# Side-chain recognition between a minibinder and a GCN5 family acetyltransferase

The target was a GCN5 family acetyltransferase from Paenibacillus.

Target sequence: MDLSIVPVHTEEQLRDCFAVRIRVFVEEQGVSPEEEMDDYDASPSAAKHFLIMNGNEPAAAARWIMYDGKTAKLQRIAVMKPYRGYGLGRQIIQAMEEDIRTQDVPVIILDAQTQAEPFYEKLGYKTVSTEPFLDAGIWHVRMRKEL

Starting binder sequence: SEFLIIFKKYPNLNGKSKAEIDKIGKELMKIVEKEAEAKAGPLSEEQKAAFTAAKMKAHMMLYKLAFAGPTPKQEKRAIDFIKREIQKFLDSLN

Modelled complex:
Amino acid sequence: MDLSIVPVHTEEQLRDCFAVRIRVFVEEQGVSPEEEMDDYDASPSAAKHFLIMNGNEPAAAARWIMYDGKTAKLQRIAVMKPYRGYGLGRQIIQAMEEDIRTQDVPVIILDAQTQAEPFYEKLGYKTVSTEPFLDAGIWHVRMRKEL
Amino acid sequence: SEFLIIFKKYPNLNGKSKAEIDKIGKELMKIVEKEAEAKAGPLSEEQKAAFTAAKMKAHMMLYKLAFAGPTPKQEKRAIDFIKREIQKFLDSLN
Repeated sequence: MDLSIVPVHTEEQLRDCFAVRIRVFVEEQGVSPEEEMDDYDASPSAAKHFLIMNGNEPAAAARWIMYDGKTAKLQRIAVMKPYRGYGLGRQIIQAMEEDIRTQDVPVIILDAQTQAEPFYEKLGYKTVSTEPFLDAGIWHVRMRKEL
Repeated sequence: SEFLIIFKKYPNLNGKSKAEIDKIGKELMKIVEKEAEAKAGPLSEEQKAAFTAAKMKAHMMLYKLAFAGPTPKQEKRAIDFIKREIQKFLDSLN
């Protein structure tokens, strides 16, 4: 594999993120495309989008936003099925964490699908919701990490 | 509007590859850009941002059409969404 982690700056790179997200969330998981798309997708700079490429093939996508003045939120974390089990989820999250750290934001949150909770725990995230909740028809927990 | 010809040229988007969709999307947006220039001349920064937002929305739906196996009703709704977002951008130029 010829993996590269790409902070997204171009429309082409953002389209690669969309292709990954449609494959994972819409095709595989059945999320409505209307629920998948939001204003943070309006341009490459509307959010902090990240992409992993294998050569010219998009392999993973994620983004982060400022949730409030002290808290960043990771969103839309997706790894293409053939690329699962190679640590790409860890790598894209760590790239975002480094970007967040450079901006002096002390707290990160995310809403993890319940089956992914152990994965985020290994990355230092702790569950802070008292019970799971539905989002886009899938059960989630809120998780938090201090930087 | 001239951009509508794309949907006649490519009447079936289901099952197309990412590369094929990217080519179709670029062709669509080249037509939209020409219509925009004819209507308003060089675009302001605000108009460029609006054009970018319309492009991103359209491209997300093109991927849905290609990858997600839509029913005929879902396909019509997605195509109508693309047409509306592009037309809304073009109408905003005056």

Every structure and binding outcome described here was computed, and none was measured.

## Step 1. Leucine in place of Lys57

With leucine in place of the binder's Lys57, in helix 3, the complex was predicted to be far less tight than with the starting design, the initial running best. Both side chains lay against the target's Met37. Elsewhere, the binder gained contacts, including a salt bridge from its Asp22 to target Arg15, but its Thr52 lost a hydrogen bond to target Glu11 and its Tyr63 left target Ile22. These mixed changes did not clearly explain so large a loss, and lysine stayed.

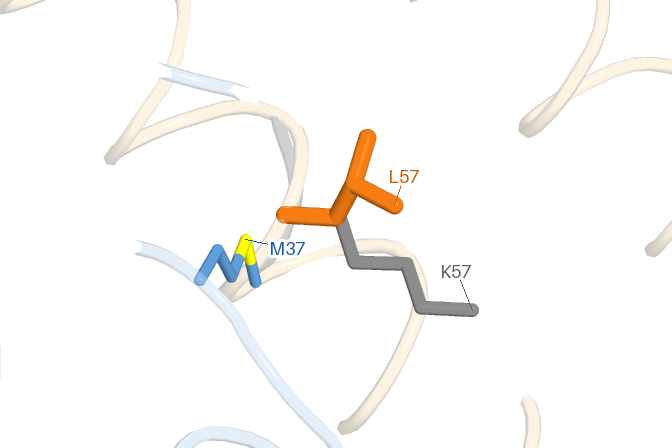
Leucine (orange) in place of the binder's Lys57 (gray), with target Met37 (blue). Each close-up shows one of several predicted models, with close polar atoms joined by dashes; a bond that most other predictions lack is treated as absent in the text.

## Step 2. Aspartate in place of His59, asparagine in place of Met60

The computed verdict on aspartate in place of His59 and asparagine in place of Met60 was greatly reduced binding. In the binder's helix 3, His59 had rested on target Arg15, and Met60 on target Phe18, Ile22 and Met37. The variant could not be placed reliably and was dropped. A short, polar asparagine probably suited that hydrophobic patch poorly, although either edit could have been responsible.

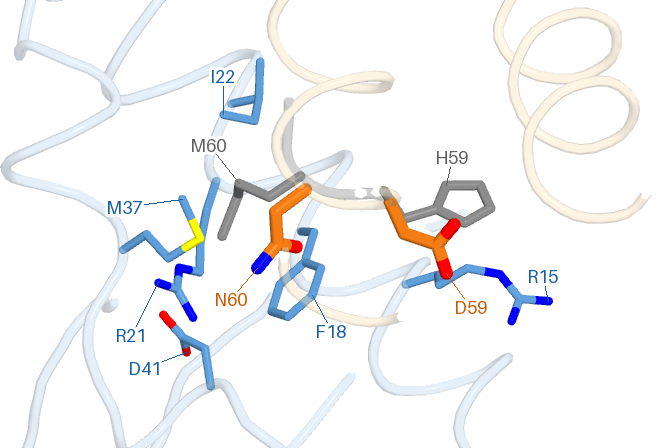
Aspartate and asparagine in place of binder His59 and Met60, overlaid on the earlier pose, with target Arg15, Phe18, Arg21, Ile22, Met37 and Asp41.

## Step 3. Tyrosine in place of Phe67

In comparison to the running best, the binder carrying tyrosine in place of Phe67 showed a large loss of predicted affinity. Either ring, projecting from helix 3, covered the target's Ala19, Ile22 and Arg23. A few contacts formed elsewhere, while the hydrogen bond from binder Thr52 to target Glu11 disappeared. The added hydroxyl may have been costly to shield from water, but the contacts gave no clear cause. The edit was not kept.

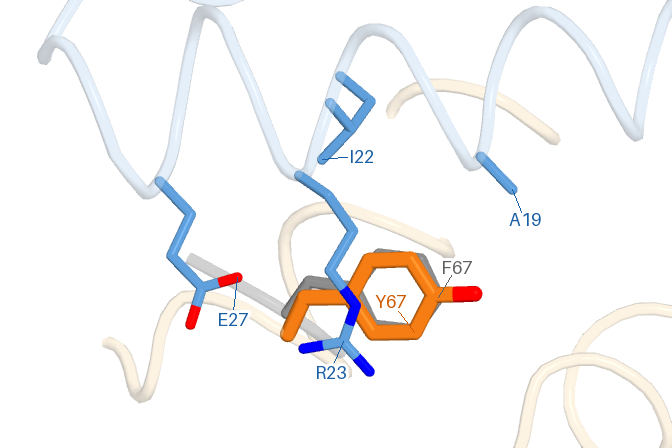
Tyrosine in place of binder Phe67, with target Ala19, Ile22, Arg23 and Glu27.

## Step 4. Isoleucine in place of Lys18, asparagine in place of Lys55

With isoleucine in place of Lys18 and asparagine in place of Lys55, the binder's modelled grip was much looser than before. Its Lys18, in helix 2, had formed a salt bridge with target Asp16 and touched target Ala19 and Pro58. Its Lys55, in helix 3, had paired with target Glu11. Neutral side chains could preserve neither bridge, a plausible reason why no dependable binding mode emerged. Both lysines were retained, their separate contributions unresolved.

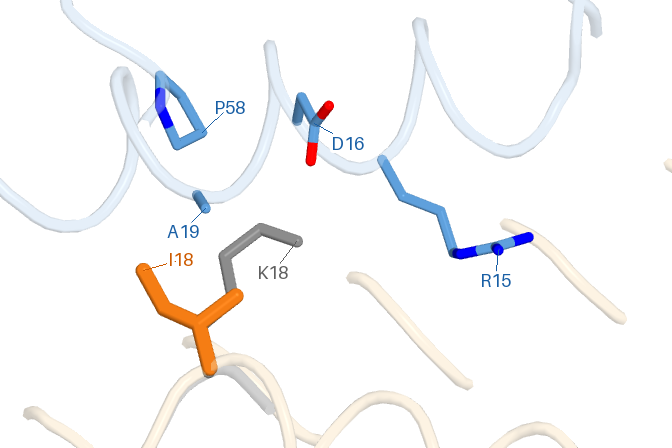
Isoleucine in place of binder Lys18, overlaid on the earlier pose, with target Arg15, Asp16, Ala19 and Pro58.

## Step 5. Alanine in place of Phe67

Where alanine stood in place of Phe67, the binder's predicted affinity fell steeply. The phenyl ring had spanned target Ala19, Ile22 and Arg23, a surface probably beyond the reach of a methyl group. The variant's position on the target was uncertain, and it was set aside.

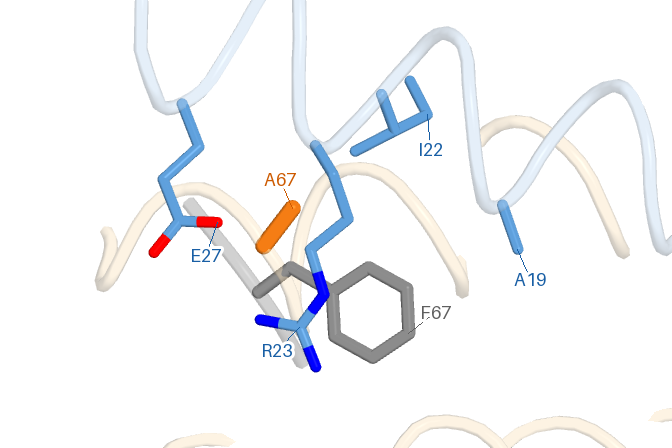
Alanine in place of binder Phe67, overlaid on the earlier pose, with target Ala19, Ile22, Arg23 and Glu27.

## Step 6. Threonine in place of Phe67

The binder with threonine in place of Phe67 was predicted to bind far less tightly than the running best. No trustworthy arrangement of the complex was found. Threonine, small, polar and branched near the backbone, likely offered target Ala19, Ile22 and Arg23 too little nonpolar surface and may also have fitted the helix poorly. Phenylalanine remained.

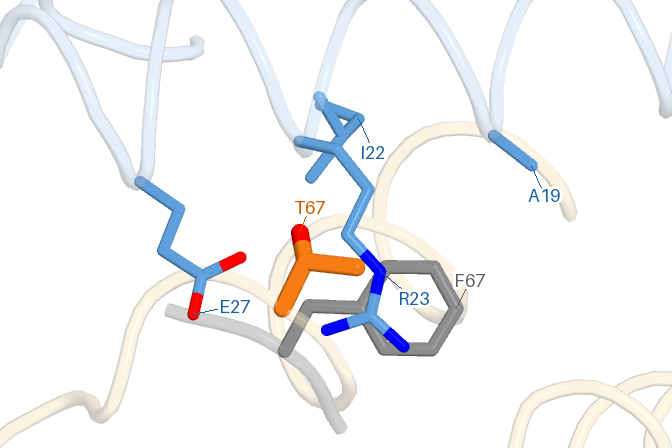
Threonine in place of binder Phe67, overlaid on the earlier pose, with target Ala19, Ile22, Arg23 and Glu27.

## Step 7. Tyrosine in place of Met56, lysine in place of Arg77

For tyrosine in place of Met56 together with lysine in place of Arg77, the predicted verdict was sharply reduced binding. Binder Met56, in helix 3, had nestled among target Glu11, Leu14, Phe18 and Ala42, whereas binder Arg77, in helix 4, had only grazed target Glu34. A rigid ring may not have fitted where flexible methionine had, but the edits were not separated and the variant's contacts could not be trusted. Neither was carried forward.

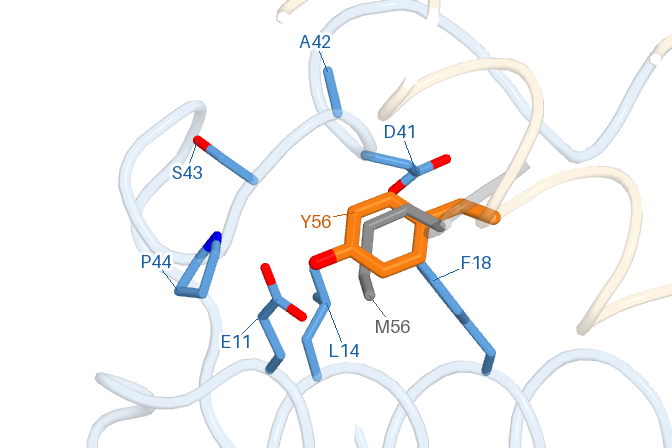
Tyrosine in place of binder Met56, with target Glu11, Leu14, Phe18, Asp41, Ala42, Ser43 and Pro44.

## Step 8. Histidine in place of Met56, isoleucine in place of Lys64

Compared with the running best, the binder carrying histidine in place of Met56 and isoleucine in place of Lys64 showed a large loss of computed affinity. Its placement was again unreliable. A polar ring may have matched target Leu14 and Phe18 poorly, or isoleucine may have missed target Pro33, which Lys64 had reached from the binder's helix 3. The starting design remained the running best.

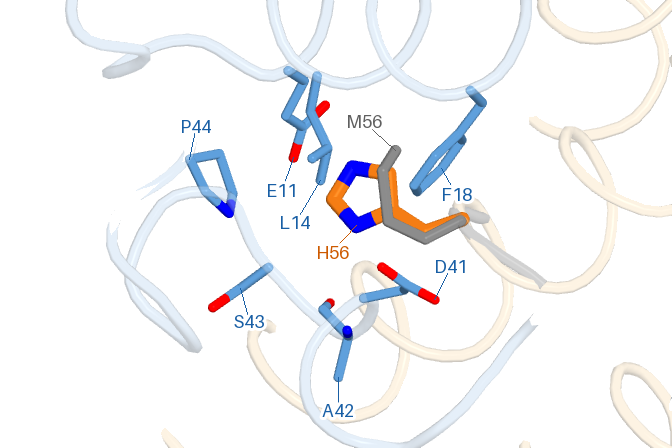
Histidine in place of binder Met56, with target Glu11, Leu14, Phe18, Asp41, Ala42, Ser43 and Pro44.

## Step 9. Phenylalanine in place of His59, tryptophan in place of Phe67

With phenylalanine in place of His59 and tryptophan in place of Phe67, the binder's predicted grip was tighter than before. The new rings kept the old partners: Phe59 lay on target Arg15, and Trp67 on target Ala19, Ile22 and Arg23. Binder Lys55 also settled against target Glu11.

A phenyl ring could have offered arginine a better cation–π partner than histidine did, and the indole a broader packing surface, but this step alone could not divide the credit. The variant became the running best.

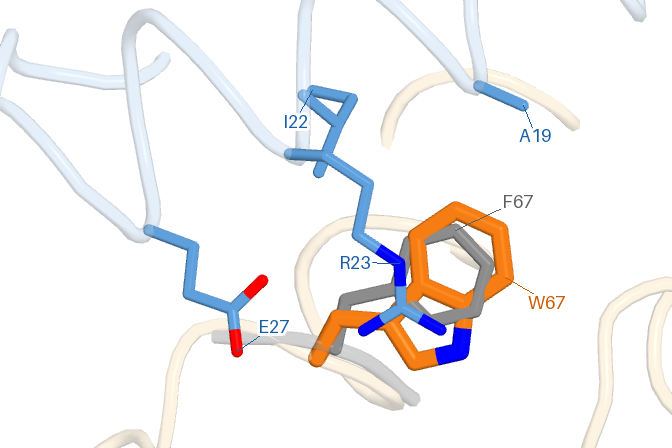
Tryptophan in place of binder Phe67, with target Ala19, Ile22, Arg23 and Glu27.

## Step 10. Histidine in place of Lys18

Where histidine stood in place of Lys18, the binder's expected affinity dropped sharply. Shorter and mostly uncharged, histidine still touched target Ala19 but lost both the packing and the salt bridge with target Asp16. Binder Tyr63 and Trp67 also parted from target Ile22 and Ala19, respectively. New hydrogen bonds, from binder Tyr63 to target Arg15 and from the binder's Ala68 backbone to target Glu27, apparently did not compensate. Lysine was kept.

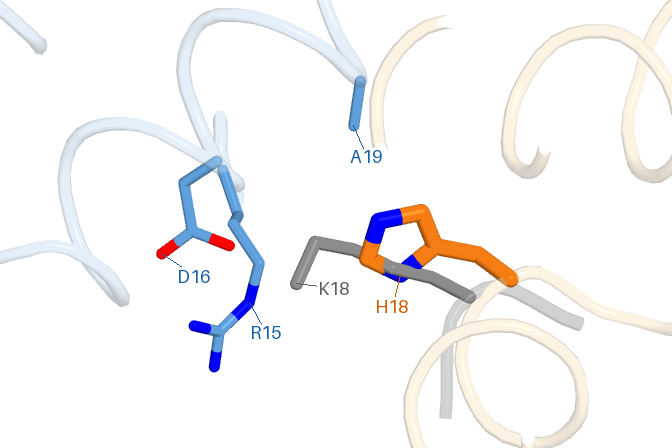
Histidine in place of binder Lys18, with target Arg15, Asp16 and Ala19.

## Step 11. Arginine in place of Lys26

With arginine in place of the binder's Lys26, in helix 2, the complex was predicted to be about as tight as with the running best. Both residues held a positive charge near target Arg15, so any repulsion presumably persisted. Binder Lys55 lost its packing against target Glu11 at no evident cost. The edit was not adopted.

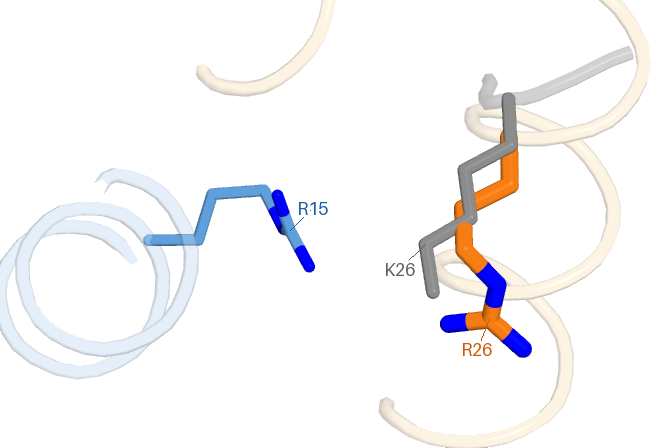
Arginine in place of binder Lys26, with target Arg15.

## Step 12. Glutamine in place of Phe59

The computed verdict on glutamine in place of the binder's Phe59 was much weaker binding. The ring had lain against target Arg15, and without it no well-defined complex emerged. Since histidine and phenylalanine had both supported this contact, a flat aromatic face seemed to be what mattered. Phenylalanine stayed.

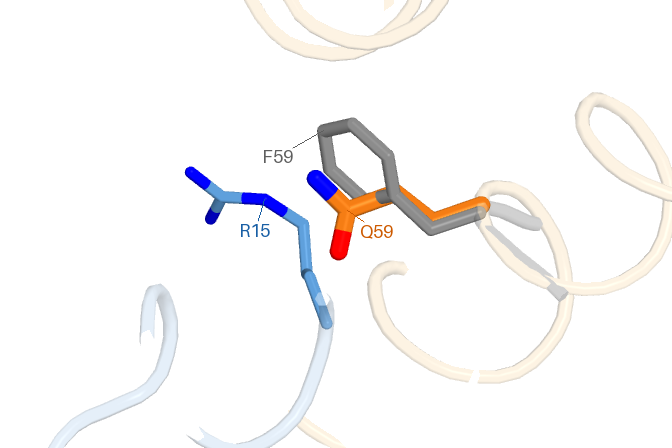
Glutamine in place of binder Phe59, overlaid on the earlier pose, with target Arg15.

## Step 13. Valine in place of Ala68

In comparison to the running best, the binder carrying valine in place of Ala68 showed essentially no change in predicted affinity. Alanine, in a binder loop, had only brushed target Val26, whereas valine leaned on target Glu27. A nonpolar contact with a charged residue at the rim probably added little, and alanine was retained.

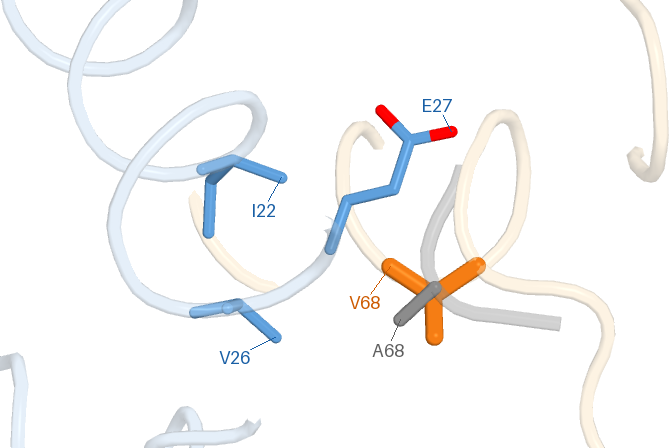
Valine in place of binder Ala68, with target Ile22, Val26 and Glu27.

## Step 14. Tyrosine in place of Lys64

With tyrosine in place of Lys64, the binder's modelled grip was tighter than before. Tyrosine kept lysine's contact with target Pro33 and also reached target Val26, while binder Met61 came to rest against target Glu34. The broad ring likely covered the nonpolar valine and proline better than a slender, charged chain could. This variant became the running best.

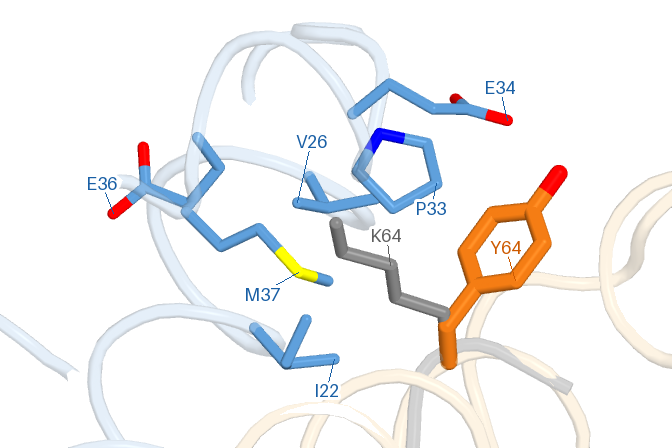
Tyrosine in place of binder Lys64, with target Ile22, Val26, Pro33, Glu34, Glu36 and Met37.

## Step 15. Phenylalanine in place of Trp67

Where phenylalanine stood in place of Trp67, the binder's predicted affinity was roughly preserved. Tryptophan by then touched target Ala19 and Arg23, and phenylalanine met both as well as target Ile22. Their near equivalence suggested that binder Phe59 had supplied much of the gain in step 9, although the binder had since acquired Tyr64. Tryptophan was retained.

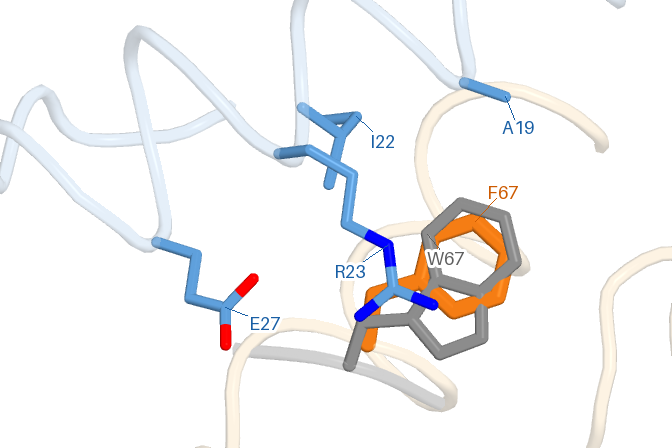
Phenylalanine in place of binder Trp67, with target Ala19, Ile22, Arg23 and Glu27.

## The best design and the target's preferences

The best design of the series came from step 14. It differed from the start at Phe59, Tyr64 and Trp67, had a confidently modelled interface, and was predicted to bind far better.

Final binder sequence: SEFLIIFKKYPNLNGKSKAEIDKIGKELMKIVEKEAEAKAGPLSEEQKAAFTAAKMKAFMMLYYLAWAGPTPKQEKRAIDFIKREIQKFLDSLN

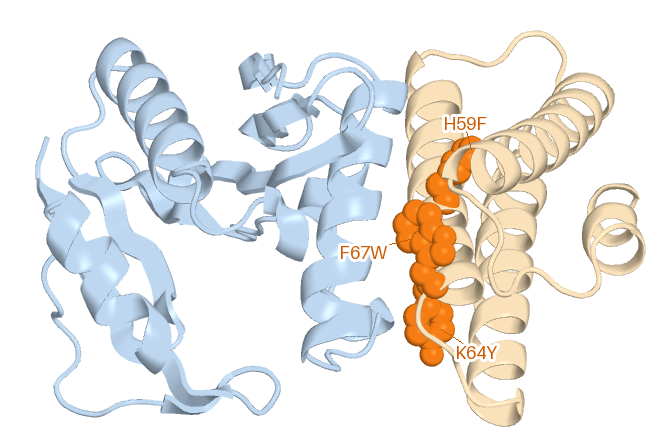
The whole final complex, with the target pale blue, the binder pale orange and side chains that differ from the start as orange spheres.

The predictions favored a binder whose helix 3 presented methionines and aromatic rings. Its Met56 and Met60 covered the target's nonpolar Leu14, Phe18, Ile22 and Met37, and its Tyr63, never edited, lay across target Arg15, Phe18 and Ile22. Phenylalanine was favored at binder position 59 against target Arg15, tyrosine at 64 against target Val26 and Pro33, and phenylalanine or tryptophan at 67 against target Ala19 and Arg23. Around this core, the predictions favored lysine at 18 opposite target Asp16 and, less certainly, at 55 opposite target Glu11.

They disfavored alanine, threonine and even tyrosine at binder position 67, glutamine at 59, histidine at 18 and leucine at 57. Rings at 56 and asparagine at 60 also appeared best avoided, though each was seen only alongside another edit. Added contacts alone did not ensure higher predicted affinity: the favored designs extended aromatic packing while keeping the methionine core and its flanking salt bridges.